# Tuning a nanobody against phosphoribosyl-AMP cyclohydrolase

Our target was phosphoribosyl-AMP cyclohydrolase: MFCNLSPMIDFDALKSEKGLILAVVQDQLSREVLMCAYMNREALEKTVETGITHFWSRSRQQLWKKGETSGHVQKVKEIRVDCDMDSLLLLVEQVGGACHMGYRSCFYRNLEGEVVGEKVFEPDEVYKS

Our starting binder was this nanobody: EVQLVESGGGTVQPGGSLRLSCEVSGTTVSDVLVGWDRQAPGKQRELVATIPRDGGIYYADSVKGRFAISRDKDKNTVYLEMNNLKPEDTAVYYCDVSWFNPRTGRFIESWGQGTQVTVSS

In silico complex, binder last:
């Protein structure tokens, strides 16, 4: 039996704020938190439709497909909602690194500013104009 | 029941080419997410390429520019064209299909038995 290939995500059941909900992205194997970003309805619908994380850029006012330029996409394995219905947890398979600075996780520094995260690529080798 | 049958693997020299095929039954390739994963000995399975329903195409960094994924709705088949093969491409290649289950929040996946690709050095 196959599930509906046009999945129904009820964004209206979520407690968004000005049309945005926070998404926490976690590595599905290591359980490392990779990043946080905001989603609007379109970003969530595209994420479910494509299986690749999409977010909403507040500064650019546009949809953001994670890894579109670098190829460091996040293949979604599972989506959960928190108990208050106001944030999402995305369990993903992360290609390469989530951080544009070359780290596996965007949370690569402690509060003293020391690098504690794993560097997995060199940005100059991946990001070209 | 979804069934996938991979074929087209084999042994090639470095720089060679292969075309993998994946015949799908029990669903339509345009209705699901399709892709290829691979697993080398002693390594975790990794994503190689995927086609979401919207037609975007994503590749792992290690194969970008050398591999091409496609699907043929009439034959209900997914392909992986592999060019300029390298010894590090040696692995069992698995075709997969997946779809979102909104009740569980999970992407459900099905795979075939895989096809061996060996690039001799």

Let's look at the site, numbering each chain sequentially rather than by an antibody scheme. The nanobody's CDR3 loop lay along the target strand from Lys75 to Ile79, while CDR1 and CDR2 met a target helix at Thr50. All structures and binding changes here came from a computational model, and none was measured.

## p.Phe100Val and p.Glu109Gln

The predicted effect of p.Phe100Val with p.Glu109Gln on binding was strongly detrimental. In CDR3, Phe100 had rested against target Ile9, Val48 and Ile79, and Glu109 had formed salt bridges with target Lys75 and Lys77. This candidate gave up both bulk and charge, and could not be placed reliably.

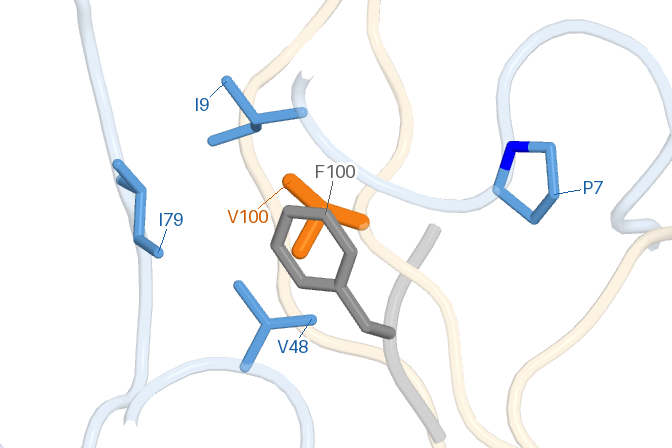
Here is p.Phe100Val near target Ile9, Val48 and Ile79, with the old side chain gray, the new orange and the target blue. In every panel, a dashed line is a polar contact in that particular model; the text goes by what most predictions agree on, which may be fewer bonds.

## p.Phe100Leu

Next, p.Phe100Leu: unfavorable for predicted binding. Leucine kept the position hydrophobic, but the binding geometry became uncertain. Perhaps the target's nonpolar patch needed the broad face of a ring.

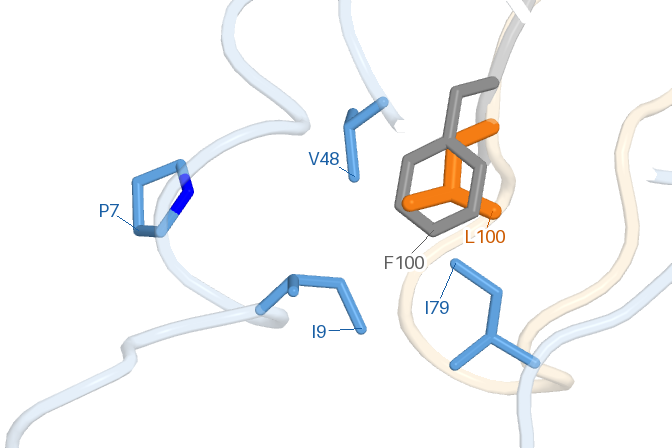
We see p.Phe100Leu beside target Ile9, Val48 and Ile79.

## p.Gly26Ser

In the p.Gly26Ser candidate, modelled binding was about as strong as in the running best. This CDR1 glycine had only grazed target Phe2, and serine found no lasting partner. It was not kept.

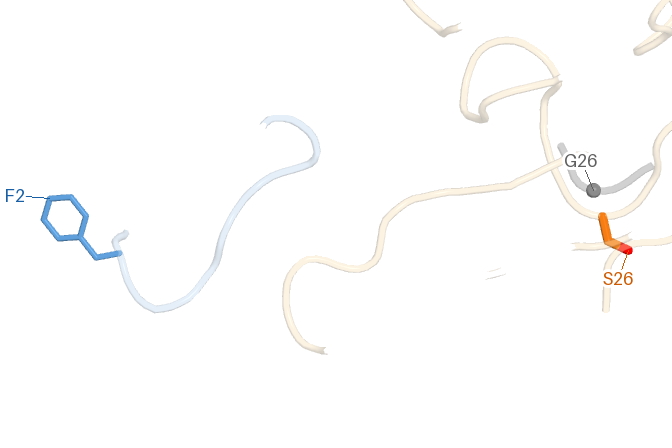
This is p.Gly26Ser with target Phe2.

## p.Tyr58Gln and p.Gly105Ile

The computed effect of p.Tyr58Gln with p.Gly105Ile was severely detrimental. In CDR2, Tyr58 had contacted target Ile52, Lys65 and Val73, while CDR3's Gly105 had shared a backbone hydrogen bond with target Ile79. A branched side chain might have disturbed that pairing, but no dependable structure emerged to show it.

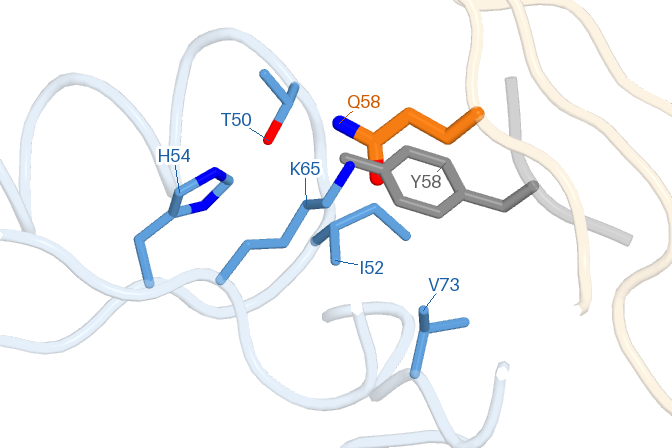
Here p.Tyr58Gln appears among target Ile52, Lys65 and Val73.

## p.Phe100Ile

Then came p.Phe100Ile, predicted to be unfavorable for binding. As with leucine, the model could not settle on a placement. Hydrophobicity alone apparently did not replace the ring's size and shape.

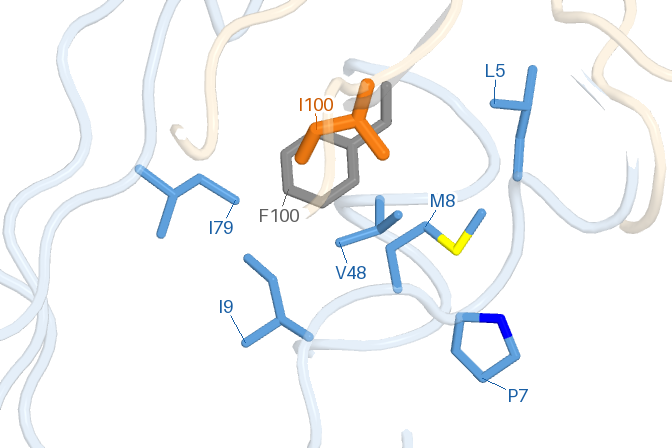
We see p.Phe100Ile near target Ile9, Val48 and Ile79.

## p.Glu109His

With p.Glu109His, expected binding was weaker than in the running best. Histidine only brushed target Val76 and Lys77, and both of the glutamate's salt bridges vanished. The nanobody shifted, and its Asp37 paired with target Lys75, but its Arg45 brought a like charge close. The target's lysines seemed to favor an acid at binder position 109.

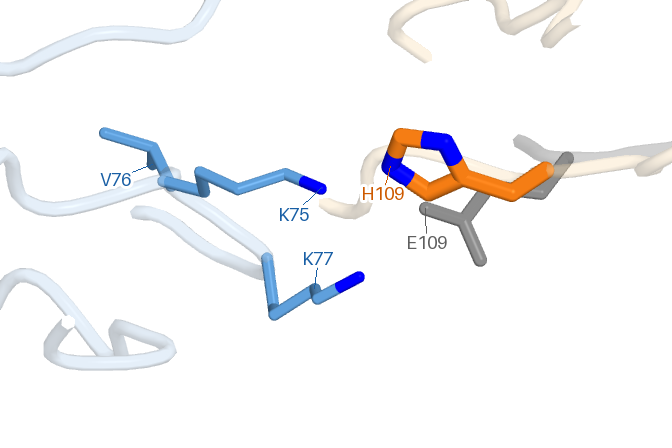
This is p.Glu109His beside target Lys75, Val76 and Lys77.

## p.Tyr58Phe and p.Phe107Leu

The effect of p.Tyr58Phe with p.Phe107Leu on predicted binding was very damaging. One removed the hydroxyl available to bond with target Lys65; the other removed a CDR3 ring lying against target Val48, Gly51, Val76 and Lys77. No trustworthy complex resulted, and neither substitution was tested alone.

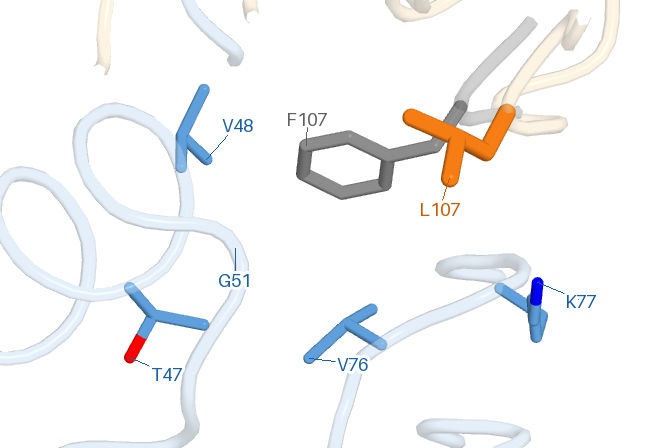
Here is p.Phe107Leu among target Val48, Gly51, Val76 and Lys77.

## p.Tyr58Arg

Next, p.Tyr58Arg: roughly neutral for computed binding, and not retained. Arginine merely skimmed target Val73. The nanobody moved, losing links to target His72, Lys75 and Glu93 while its Pro52 reached target Glu49. Despite its contacts, the tyrosine appeared replaceable.

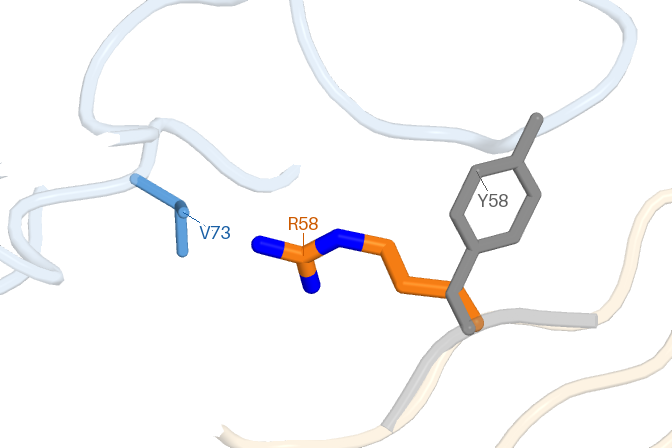
We see p.Tyr58Arg near target Val73, with the old binder laid onto the new pose.

## p.Leu33Pro

The p.Leu33Pro candidate was predicted to bind about as strongly as the running best. This CDR1 position largely let go of target Thr50, but a new salt bridge from binder Asp54 to target Lys65 may have compensated. Leucine stayed.

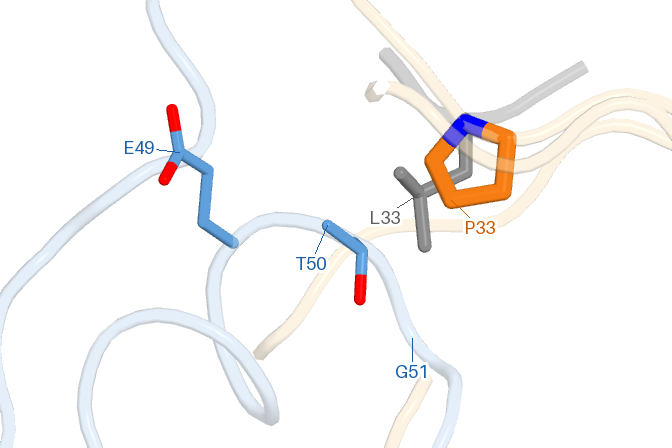
This is p.Leu33Pro beside target Glu49, Thr50 and Gly51.

## p.Val32Ile

The modelled effect of p.Val32Ile was essentially neutral. Neither residue at this CDR1 position steadily touched the target, although the nanobody shifted and lost framework hydrogen bonds to target His72 and Glu93. The starting design remained the running best.

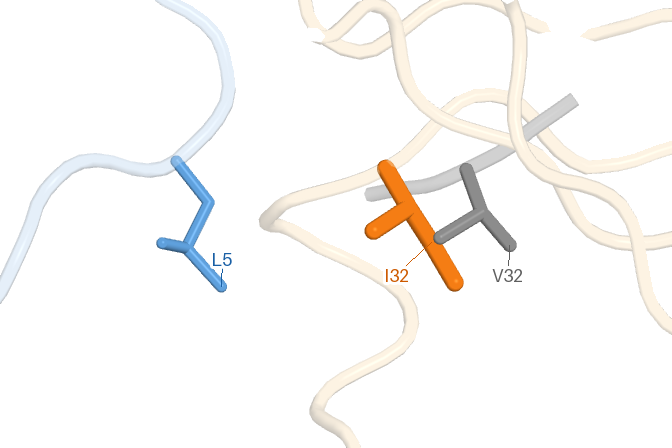
Here is p.Val32Ile with target Leu5.

## p.Pro52Gly

Then came p.Pro52Gly, favorable for predicted binding. Proline had leaned on target Thr50, which glycine hardly touched. However, binder Asp54 gained a salt bridge to target Lys46, and binder Tyr58 switched its hydrogen bond from target Lys65 to the Gly71 backbone. Framework bonds to target His72 and Glu93 disappeared. Glycine's flexibility plausibly let CDR2 settle more comfortably, and this became the running best.

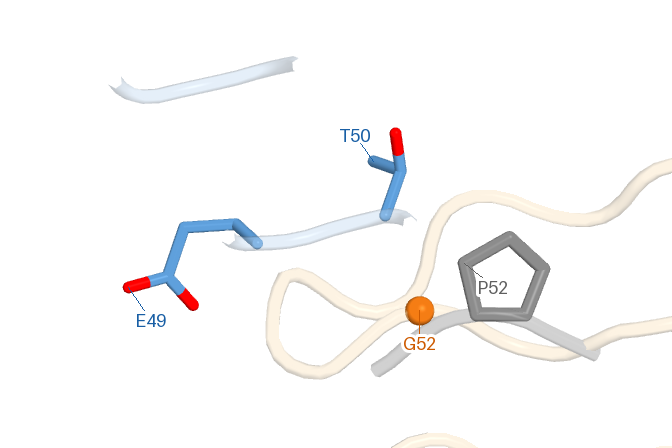
We see p.Pro52Gly beside target Glu49 and Thr50.

## p.Gly56Ser and p.Ile57Thr

With p.Gly56Ser and p.Ile57Thr, computed binding was stronger than in the running best. These small polar CDR2 residues only brushed target Thr50 and Lys65, respectively. Elsewhere, binder Asp54 met target Glu49, and binder Pro102 met target Met8, suggesting an indirect benefit. Both substitutions were carried forward, their separate contributions unknown.

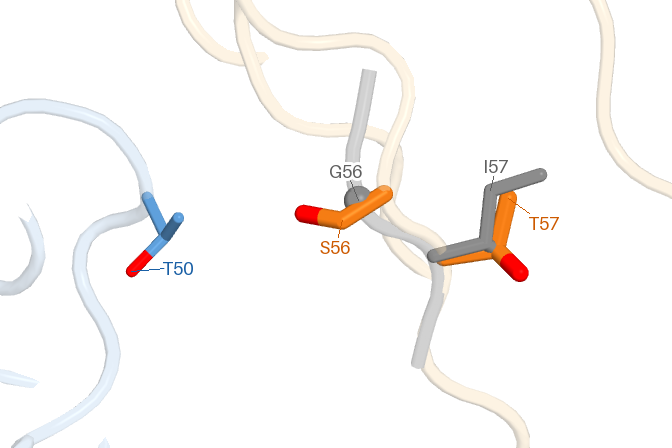
Here are p.Gly56Ser and p.Ile57Thr with target Thr50.

## p.Gly52Arg and p.Arg106Asn

The predicted effect of p.Gly52Arg with p.Arg106Asn was heavily detrimental. In CDR3, Arg106 had lain against target Glu78 and formed a salt bridge that neutral asparagine could not supply. Added bulk in CDR2 might also have hurt, but the placement was too uncertain to tell.

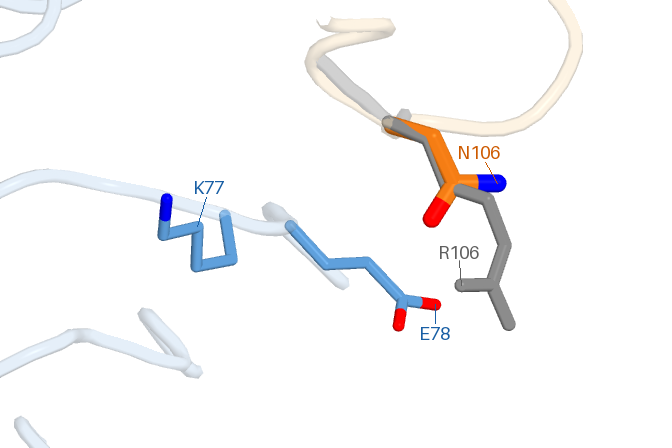
This is p.Arg106Asn beside target Lys77 and Glu78.

## p.Tyr58Asn and p.Phe100Val

Next, p.Tyr58Asn with p.Phe100Val: highly unfavorable for modelled binding. Asparagine lost the hydrogen bond to target Gly71. Valine still reached target Val48 but not Ile79, and binder Phe107 traded Val48 for Ile79. That fitted the earlier hints that position 100 needed its ring, though either substitution could have contributed.

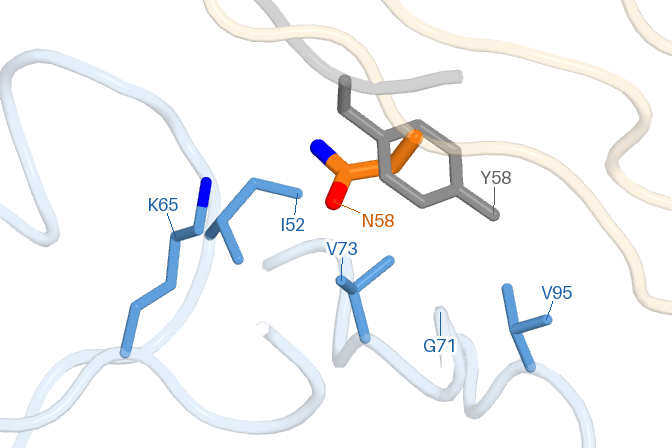
We see p.Tyr58Asn among target Ile52, Lys65, Gly71 and Val73.

## p.Trp99Arg

In the p.Trp99Arg candidate, predicted binding roughly matched the running best. By now this CDR3 tryptophan had no stable target contact, and arginine made none either. Binder Pro102 lost touch with target Met8 at little apparent cost. Tryptophan stayed.

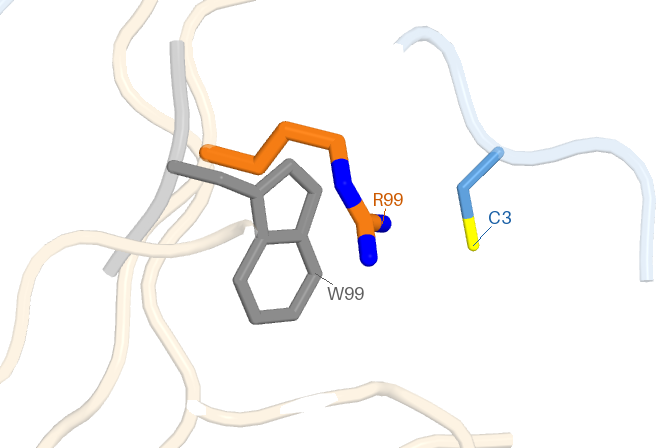
Here is p.Trp99Arg with target Cys3.

## p.Leu33Ile

The effect of p.Leu33Ile on computed binding was favorable. Leucine had rested on target Thr50, whereas isoleucine covered Glu49 too. Binder Asp54 also left target Glu49, plausibly easing repulsion between the acids, although binder Asp96 lost its salt bridge to target Lys75. This candidate became the running best.

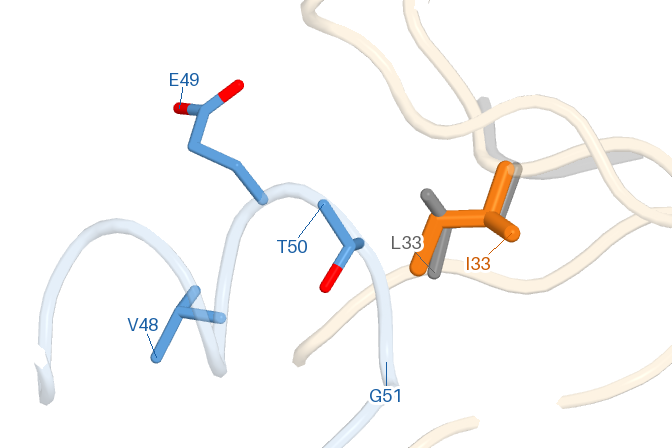
This is p.Leu33Ile beside target Val48, Glu49, Thr50 and Gly51.

## p.Gly52Tyr and p.Arg103Thr

Then came p.Gly52Tyr with p.Arg103Thr, sharply unfavorable for expected binding. Tyrosine reached target Thr50 and Ile52, but target Glu49 lost its contact with binder Ile33 and its backbone hydrogen bond with binder Arg53. The backbone of binder Thr57 also released target Lys65. Position 103 in CDR3 had no steady contact either way, so crowding at 52 seemed the likelier cause, though it was not isolated.

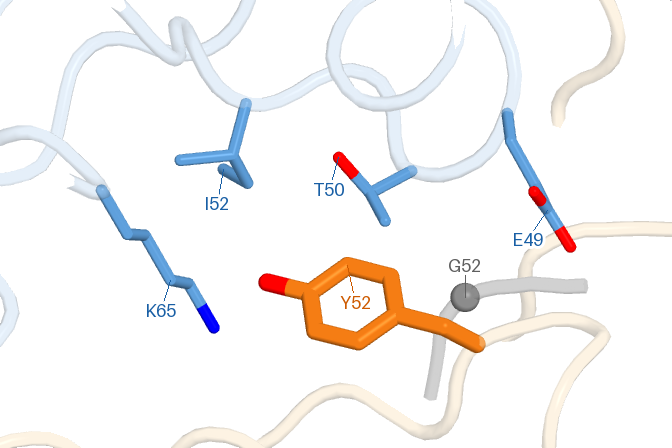
We see p.Gly52Tyr among target Glu49, Thr50, Ile52 and Lys65.

## p.Thr104Ile

With p.Thr104Ile, modelled binding was about as strong as in the running best. This CDR3 threonine had scarcely reached target Glu78, and isoleucine found nothing to hold. It was not kept.

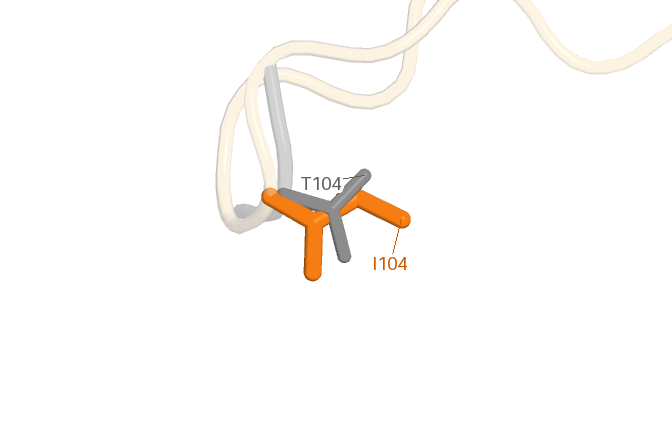
Here is p.Thr104Ile, with no target residue close enough to draw.

## The resulting design

The overall best carried p.Leu33Ile, p.Pro52Gly, p.Gly56Ser and p.Ile57Thr. Its interface was confidently modelled, and its predicted binding was far better than the start's.

Its sequence was: EVQLVESGGGTVQPGGSLRLSCEVSGTTVSDVIVGWDRQAPGKQRELVATIGRDGSTYYADSVKGRFAISRDKDKNTVYLEMNNLKPEDTAVYYCDVSWFNPRTGRFIESWGQGTQVTVSS

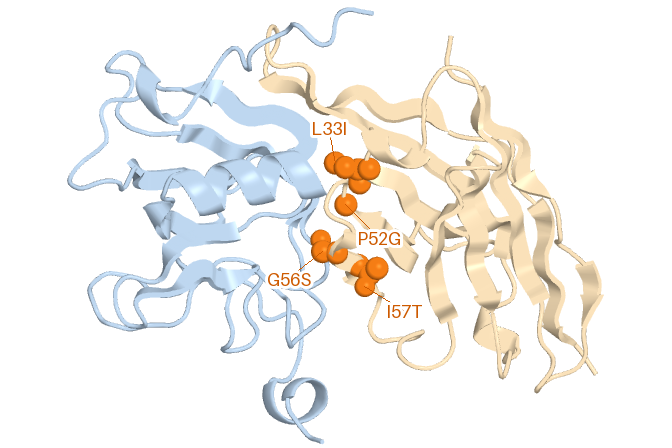
This is the whole final complex, target pale blue and binder pale orange, with the substituted side chains as orange spheres.

## What this target wanted

So what did the predictions favor? First, a CDR3 paired with the target strand, through backbone bonds from binder Gly105 and Phe107 to target Ile79 and Lys77. The binder's aromatic Phe100 and Phe107 covered the nonpolar surface around target Val48. Its acidic Glu109 met target Lys75 and Lys77, and its basic Arg106 met target Glu78. Single substitutions supported keeping the ring at 100 and the acid at 109; the evidence for 105, 106 and 107 came only from pairs.

Second, they favored a close fit against the target helix, with isoleucine at binder position 33, glycine at 52, and serine and threonine together at 56 and 57. In that setting, binder Arg53 and Asp54 formed salt bridges with target Glu49 and Lys46. Binder Tyr58 bonded to target Gly71, though arginine had been tolerated there earlier.

The substitutions tried at binder positions 26, 32, 99 and 104 mattered little. The predictions argued against aliphatic replacements for Phe100, against removing CDR3's paired charges and, more tentatively, against bulk at position 52.